Mutating an antibody Fv against a stress-response A/B barrel protein

Target, a stress-response A/B barrel domain-containing protein from Eubacteriales: MIRHMIFWNLAEENADRVETERFLKETFAAMVGAVPGLRAAHIGFDQWLGTHGVGLSCDLDSMEALAAYQDYPPHVAFKRWAKVHLKDRCCVDLEVAE

Starting Fv: VH: EVKLHQSGAELVNPGASVKISCKAPGYNVRVNLWEWVKQRPGHGLEWIGEIMPGIGLINYNEKFKDKATFTADTSSNTAYMQLSSLTSDDSAVYYCAKGGSQYWGQGTTVTVSS VL: DIELTQSPSSMYASLGERVTITCKASQDIGKVLNWFQQKPGKSPKTLIYHASLLEDGVPSRFSGSGSGQDYSLIISSLEFEDMGIYYCLQYRSTPYTFGGGTKLELK

The predicted pose of the binder on its target:
Amino acid sequence: MIRHMIFWNLAEENADRVETERFLKETFAAMVGAVPGLRAAHIGFDQWLGTHGVGLSCDLDSMEALAAYQDYPPHVAFKRWAKVHLKDRCCVDLEVAE
Amino acid sequence: EVKLHQSGAELVNPGASVKISCKAPGYNVRVNLWEWVKQRPGHGLEWIGEIMPGIGLINYNEKFKDKATFTADTSSNTAYMQLSSLTSDDSAVYYCAKGGSQYWGQGTTVTVSS
Amino acid sequence: DIELTQSPSSMYASLGERVTITCKASQDIGKVLNWFQQKPGKSPKTLIYHASLLEDGVPSRFSGSGSGQDYSLIISSLEFEDMGIYYCLQYRSTPYTFGGGTKLELK
């Protein structure tokens, strides 16, 4: 199993944080049901002293499933949104034991 | 299992409009990516376009941009495609699909009378 | 637009036979291709996503391969329930496009 971890900051300081968090959580909940090989996704705002304001953790079946996820239309649609609303992206992909 | 439910068959006159609905029980229409596909005998499958309402994403196949209009209604949690100025070439089965064509509706047959 | 050319357009095959259906793209699509099965009177059903990944609940006799412009769907041992029309779809770029279909019939 691959754990795909991504962190960002909000691009605009005056973004509505309540609506943005709701949108992010609902979008990734829907994506788990739509994207093959995506087992789970958890997204939300930093709750303490993190270096980034937004965190996403995705669990994927394999590296091949991760590659498929990157190209899948619901995720591509999210990336277009993220390009405007998120910045300072960093990520790591971990191999995780079942 | 996820099932998409489409509105029923339509028999319409040339020049009229028809509005096809697509609903996935338990799924928020705003945050899902909806795709629309046309199937005619002898012409295979044609992608009409897609909509993801929550981000303002609408992509039309150029071939259909003056024919099809995508909308969504959050109160009824339903995606729609309206076909306008119908001709015999518009007689087909129309599908909605969700999740990058992962789940398909049962199809809606549109017949444009002569 | 990216054109997909499926071959053959139709074929006859016997039970237990290995069946190969091909899909050629007019440009490199980077494995961003799905395979669908459509039985008479039914909506399409996804078999393979991203060229080679098997959809949940699809029998293991189905497999996919390919890269760049050339892709294949393989049925290792044909069963009676495998009759129908098979389509490829590219979703690398809009407009998304389907292959012309391959009708698979039992001999």
């Amino acid at each position: 199993m691959i754990r795909h971890m991504i962190f960002w900051n909000l691009a605009e300081e005056n973004a509505d944080r309540v609506e943005t968090e709701r949108f992010l959580k609902e979008t990734f909940a829907a994506m788990v049901g739509a994207v093959p090989g995506l087992r789970a996704a958890h997204i939300g705002f930093d709750q303490w002293l993190g270096t980034h304001g937004v965190g996403l953790s995705c669990d994927l079946d394999s590296m091949e499933a991760l590659a498929a996820y990157q190209d899948y239309p619901p995720h591509v649609a999210f990336k277009r949104w993220a390009k405007v609303h998120l910045k300072d992206r960093c990520c790591v992909d971990l191999e995780v034991a079942e | 299992e996820v099932k998409l439910h489409q509105s029923g068959a339509e028999l319409v006159n040339p020049g009229a409009s028809v509005k096809i609905s697509c609903k996935a029980p338990g799924y928020n229409v705003r945050v899902n990516l909806w795709e629309w596909v046309k199937q005619r005998p002898g012409h295979g499958l044609e992608w009409i376009g897609e909509i993801m309402p929550g981000i303002g994403l609408i992509n039309y196949n150029e071939k259909f941009k003056d024919k099809a209009t995508f909308t969504a209604d959050t109160s009824s949690n339903t995606a729609y495609m309206q076909l306008s100025s119908l001709t015999s070439d518009d007689s087909a089965v129309y599908y909605c699909a969700k999740g990058g064509s992962q789940y398909w509706g049962q199809g809606t047959t549109v017949t444009v009378s002569s | 637009d990216i054109e997909l050319t499926q071959s053959p357009s139709s074929m006859y095959a016997s039970l237990g036979e290995r069946v190969t259906i091909t899909c050629k793209a007019s440009q490199d699509i980077g494995k961003v291709l799905n395979w669908f099965q459509q039985k008479p009177g039914k909506s399409p059903k996804t078999l393979i996503y991203h060229a080679s990944l098997l959809e949940d609940g699809v029998p293991s006799r189905f497999s996919g391969s390919g890269s760049g412009q050339d892709y294949s769907l393989i049925i290792s041992s044909l069963e009676f329930e495998d009759m129908g029309i098979y389509y490829c779809l590219q979703y690398r770029s809009t407009p998304y496009t389907f292959g012309g279909g391959t009708k698979l019939e039992l001999k």

The site is mostly helical. VH faces the target's E19 to A34 stretch and its P73, P74, A77 and W81, while VL faces E64 to P73. Both chains reach the target's loop residues P36 and Y72. Binder residues carry VH or VL, numbered sequentially along each chain, and the others are the target's. All structures and binding effects here are computed, not measured, and may be mistaken. Each mutant is built on the baseline, the best design so far.

VH R30 forms salt bridges with E19 and E26, and VH V31 rests on F23, E26 and T27. What is the verdict on VH R30->N/V31->K? Very unfavourable; predicted binding falls sharply. The asparagine finds no steady partner, the lysine loses T27, and VH N28 loses its hydrogen bond to E26. Lost charge pairing and a lysine on a partly nonpolar patch could both contribute.

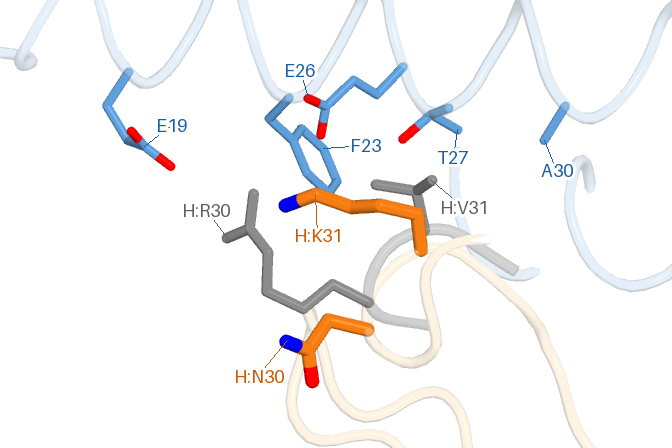
VH R30->N/V31->K near E19, F23, E26 and T27, with old side chains gray, new ones orange and target residues blue. These views use one predicted model apiece and draw its polar contacts as dashes; the description keeps to bonds found in a majority of the models.

VH G99 hydrogen-bonds to Y72 through its backbone, and VL Y91 lies against Y72 and P73. Is VH G99->T/VL Y91->F predicted to be affinity-enhancing, affinity-reducing or neutral? Neutral, by prediction. The threonine keeps the bond and adds contact with Y72, P73 and P74, but the phenylalanine retains only P73. Gains and losses may cancel.

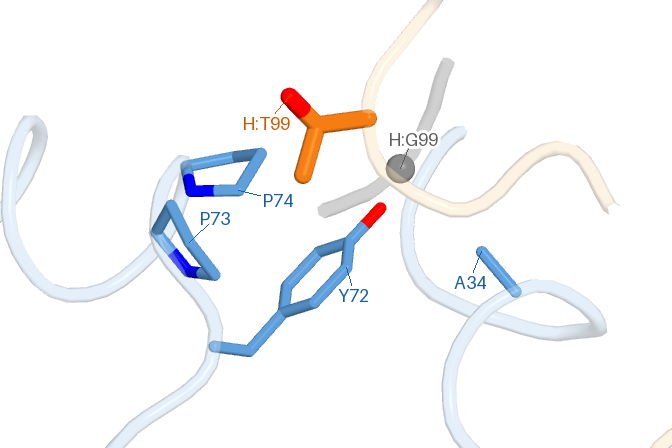
VH G99->T beside Y72, P73 and P74.

VH N28 hydrogen-bonds to E26, and VH Y103 to the backbone of G33. Would VH N28->S/Y103->F be expected to hold the target more firmly? Yes, more firmly in the model, and it becomes the baseline. Both bonds go, but the phenylalanine settles on A34 and VH Y27 on A30. Nonpolar contact with these alanines may be worth more than exposed hydrogen bonds, which compete with water.

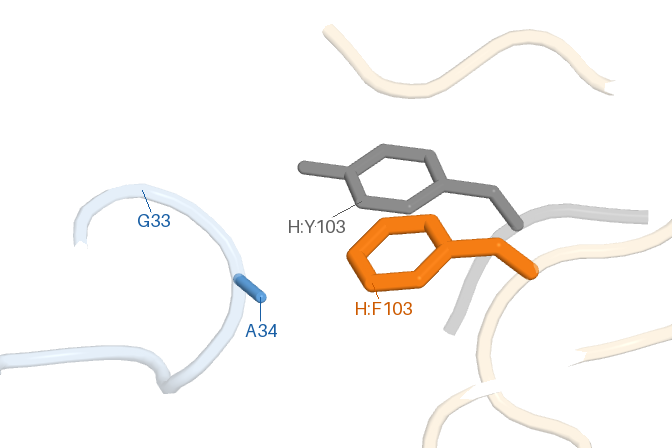
VH Y103->F beside G33 and A34.

VH R30 now pairs with E19, and VL V32 touches D71. Is weaker binding predicted for VH R30->H/VL V32->R? Yes, weaker binding is predicted. The histidine only grazes F23 and E26, while the new arginine forms a salt bridge with D71. Here the new ion pair apparently fails to repay what is lost.

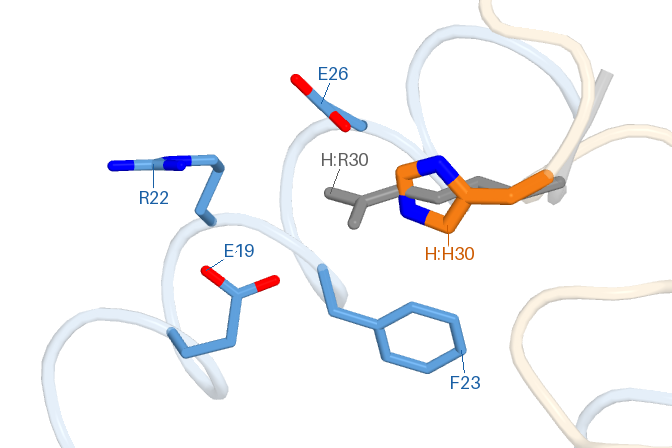
VH R30->H near E19, F23 and E26.

VH F103 sits on A34, and VL Y91 on P73. What would you expect from VH F103->W/VL Y91->K? Much weaker binding is expected. The tryptophan has no stable contact, and VH Y27 leaves A30. The lysine still meets P73 but gains no salt bridge. An oversized ring and an unpaired charge are both plausible causes.

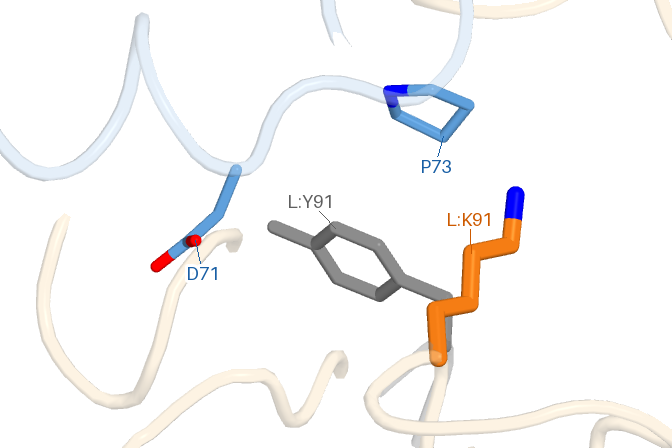
VL Y91->K near D71 and P73.

VH L33 covers P73 and P74, while VH L57 just brushes A77 and R80. How would you judge VH L33->V/L57->R? Strongly unfavourable in the prediction. No reliable binding arrangement emerges, so contacts cannot explain the result. Valine might be too short for the prolines, or arginine might repel R80.

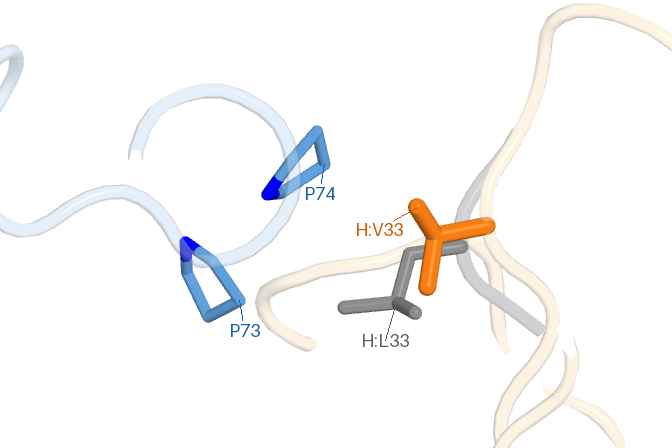
VH L33->V overlaid on the baseline's pose, beside P73 and P74.

VH G100 lies at the edge of P73, and VL L54 at the edge of P36. Does VH G100->Y/VL L54->I raise, lower or preserve computed affinity? It greatly lowers predicted affinity. The tyrosine makes no lasting contact, the isoleucine stays marginal, and VH F103 loses A34. Replacing a flexible glycine may distort CDR-H3, though the VL mutation could also matter.

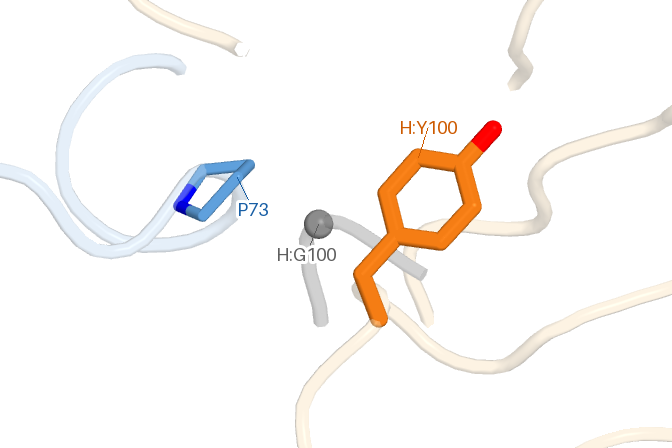
VH G100->Y near P73.

VH Y27 leans on A30, and VH Q102 hydrogen-bonds to the A34 backbone. Would VH Y27->V/Q102->I give a firmer predicted hold? No, the modelled hold is about the same. The valine loses A30 and the isoleucine only skims A34 and Y72. VL E55 gains contact with P36, which may compensate.

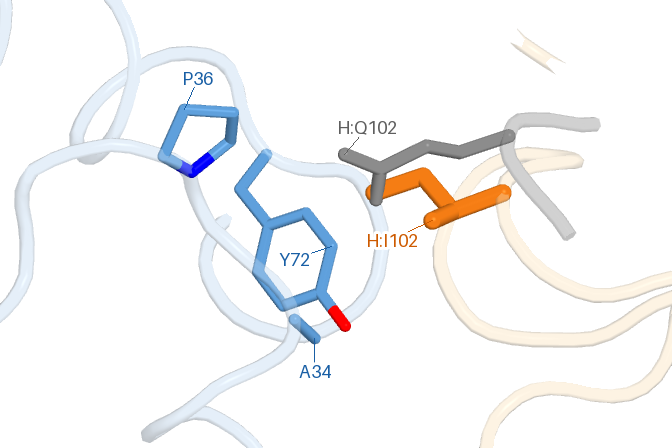
VH Q102->I near A34, P36 and Y72.

VH I55 contacts F23, A77 and W81, and the framework residue VL Y49 contacts P36, A68 and Y72. Is VH I55->V/VL Y49->I expected to bind less well? No; better binding is predicted, and this is the new baseline. The valine keeps F23 and W81, the isoleucine keeps P36, and VH M52 reaches P74. Smaller side chains may let the surfaces seat better, but neither mutation can be credited alone.

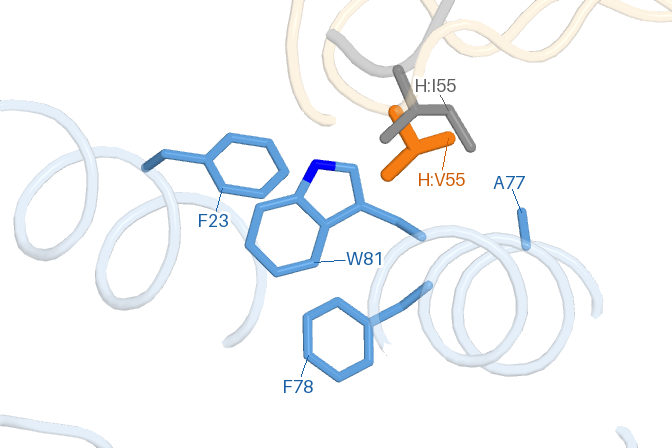
VH I55->V among F23, A77, F78 and W81.

VH G54 is just within reach of F23 and W81, and VL L53 spans P36 and E64. What should follow from VH G54->T/VL L53->A? A large loss of binding is expected. The threonine gains contact with F23, but the alanine no longer reaches E64. Leucine's bulk probably matters, and threonine may also strain a loop that suits glycine.

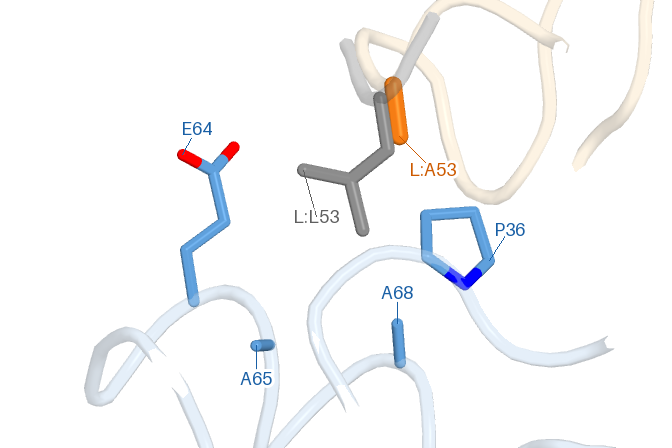
VL L53->A near P36, E64, A65 and A68.

VL V32 adjoins D71, and VL L54 hardly meets P36. What verdict does VL V32->Y/L54->F earn? Very unfavourable; computed binding drops steeply. The Fv cannot be placed with confidence, so the cause is unclear. Two added rings may crowd the interface or disturb their loops.

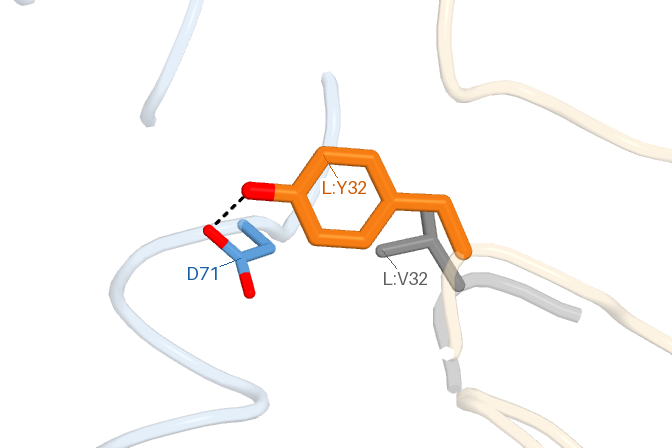
VL V32->Y beside D71.

VL E55 grazes A34 and P36, and VL Y91 rests on P73. How would you classify VL E55->Y/Y91->H? As neutral for predicted affinity. The tyrosine lies on P36 and hydrogen-bonds to the A34 backbone, and the histidine keeps P73. VH Q102 loses its own bond to A34, so this looks like an exchange of partners.

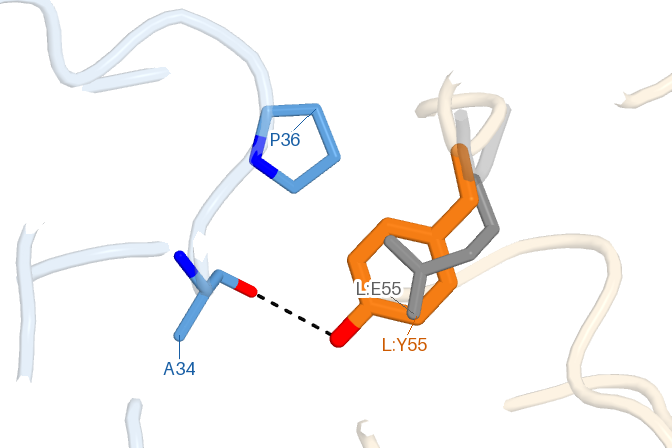
VL E55->Y beside A34 and P36.

In this baseline VH R30 pairs with E19 and E26 and touches F23, while VL L53 meets P36 and E64. Would VH R30->Q/VL L53->K be predicted to grip more tightly? No, far less tightly in the model. The glutamine has no steady contact, and the lysine keeps P36 without pairing with E64. A charge may be a poor substitute for leucine's nonpolar surface.

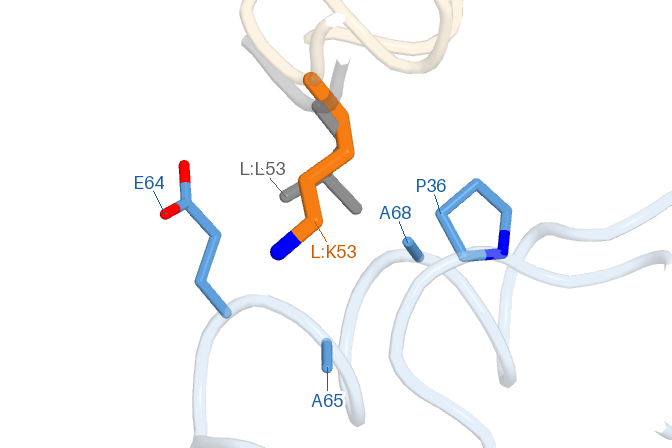
VL L53->K near P36, E64, A65 and A68.

With VH R30 on E19, F23 and E26, and VL V32 on D71, is weaker binding expected from VH R30->V/VL V32->K? No, comparable binding is predicted. The valine disengages, while the lysine forms a salt bridge with D71, perhaps offsetting the loss. The earlier histidine and arginine made a similar trade and fared worse, a difference the contacts do not explain.

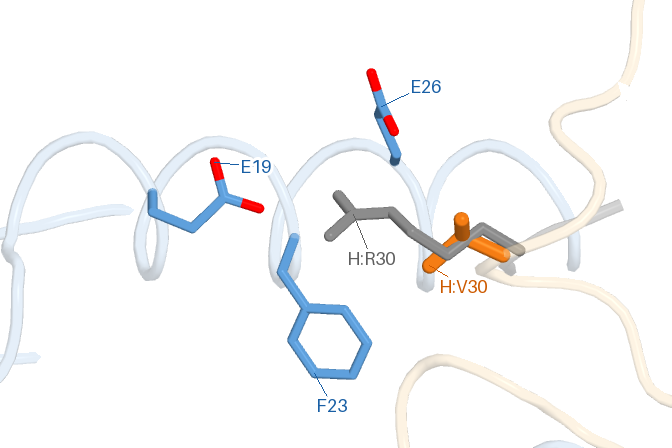
VH R30->V near E19, F23 and E26.

VL H50 lies against A67, A68 and D71 and hydrogen-bonds to D71, and VL L53 bridges P36 and E64. What would you expect of VL H50->M/L53->K? Far weaker binding is predicted. The pose shifts: the methionine moves to P36 and A65, the lysine disengages, and VH L33 loses P73. The histidine's bond may help position the Fv, although the lysine was also in an earlier mutant predicted to bind poorly.

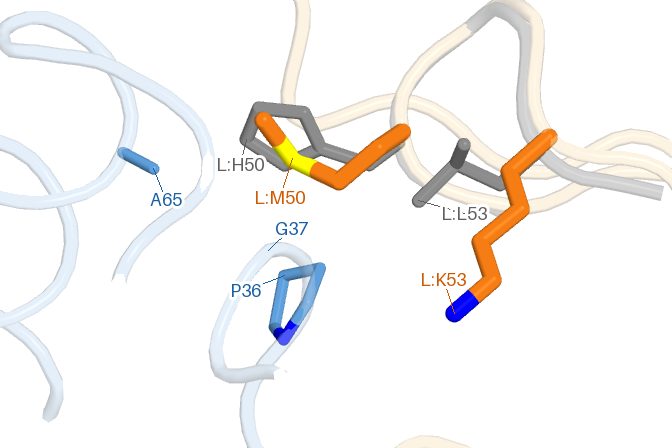
VL H50->M/L53->K near P36, G37 and A65, with the old binder overlaid on the new pose.

VH R30 engages E19, F23 and E26, and VL Y96 only brushes P73. What is the verdict on VH R30->W/VL Y96->W? Neutral; predicted binding is flat. The VH tryptophan finds no steady partner, but the VL one lies properly against P73. Better cover of the proline may balance the lost salt bridges.

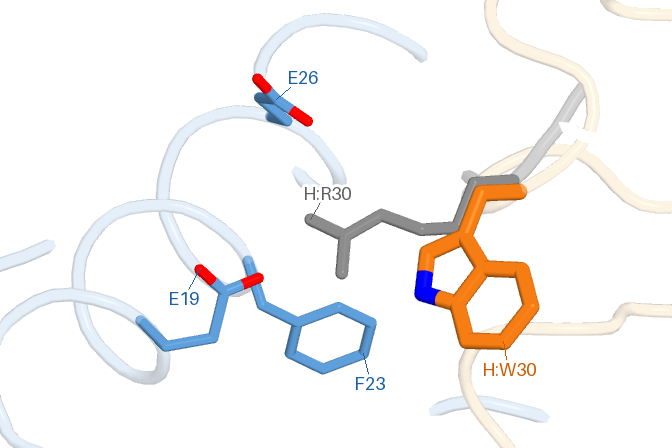
VH R30->W near E19, F23 and E26.

VL E55 skirts A34 and P36, and VL Y91 contacts P73. Is VL E55->L/Y91->S enhancing, reducing or neutral? It is predicted to be affinity-enhancing, so both mutations are kept. The leucine rests on P36, while the serine nearly lets go of P73. VH Y27 and the VH S28 backbone engage E26 as VH R30 releases it. Leucine plausibly suits the proline better than glutamate does, but tyrosine also reached it in a neutral mutant, so the serine may share the credit.

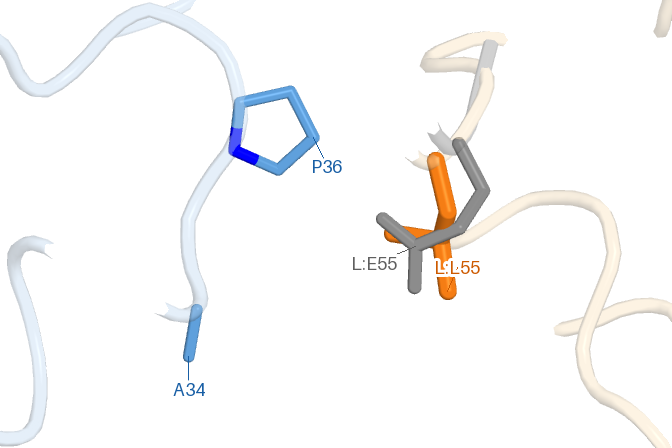
VL E55->L beside A34 and P36.

The best design carries VH N28->S/I55->V/Y103->F and VL Y49->I/E55->L/Y91->S. It is predicted to bind far better than the start, with a confidently modelled interface.

Its sequence: VH: EVKLHQSGAELVNPGASVKISCKAPGYSVRVNLWEWVKQRPGHGLEWIGEIMPGVGLINYNEKFKDKATFTADTSSNTAYMQLSSLTSDDSAVYYCAKGGSQFWGQGTTVTVSS VL: DIELTQSPSSMYASLGERVTITCKASQDIGKVLNWFQQKPGKSPKTLIIHASLLLDGVPSRFSGSGSGQDYSLIISSLEFEDMGIYYCLQSRSTPYTFGGGTKLELK

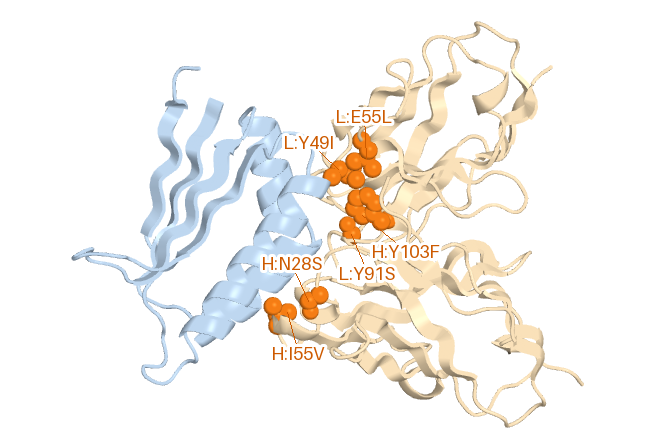
The whole final complex, with the target pale blue, the binder pale orange and side chains that differ from the start as orange spheres.

The predictions favor nonpolar side chains of moderate size over much of this site, though paired mutations leave individual contributions uncertain. P36 takes aliphatic residues at VL 49, 53 and 55, and A34 takes phenylalanine at VH 103. VH L33 covers P73 and P74, while valines at VH 31 and 55 meet F23 and W81 respectively.

The acidic residues take polar partners: VL H50 and VL R92 at D71, VL S52 at E64, the VH S28 backbone at E26 and VH R30 at E19. That last arginine sometimes seems replaceable when contact is gained elsewhere, and VL 91 needs no ring.

The predictions argue for keeping VL L53, since every mutant that replaced it fared far worse. They also counsel caution over changing VL L54 or the glycines at VH 54 and 100, placing lysine at VH 31 or VL 91, and putting larger rings at VH 103 or VL 32.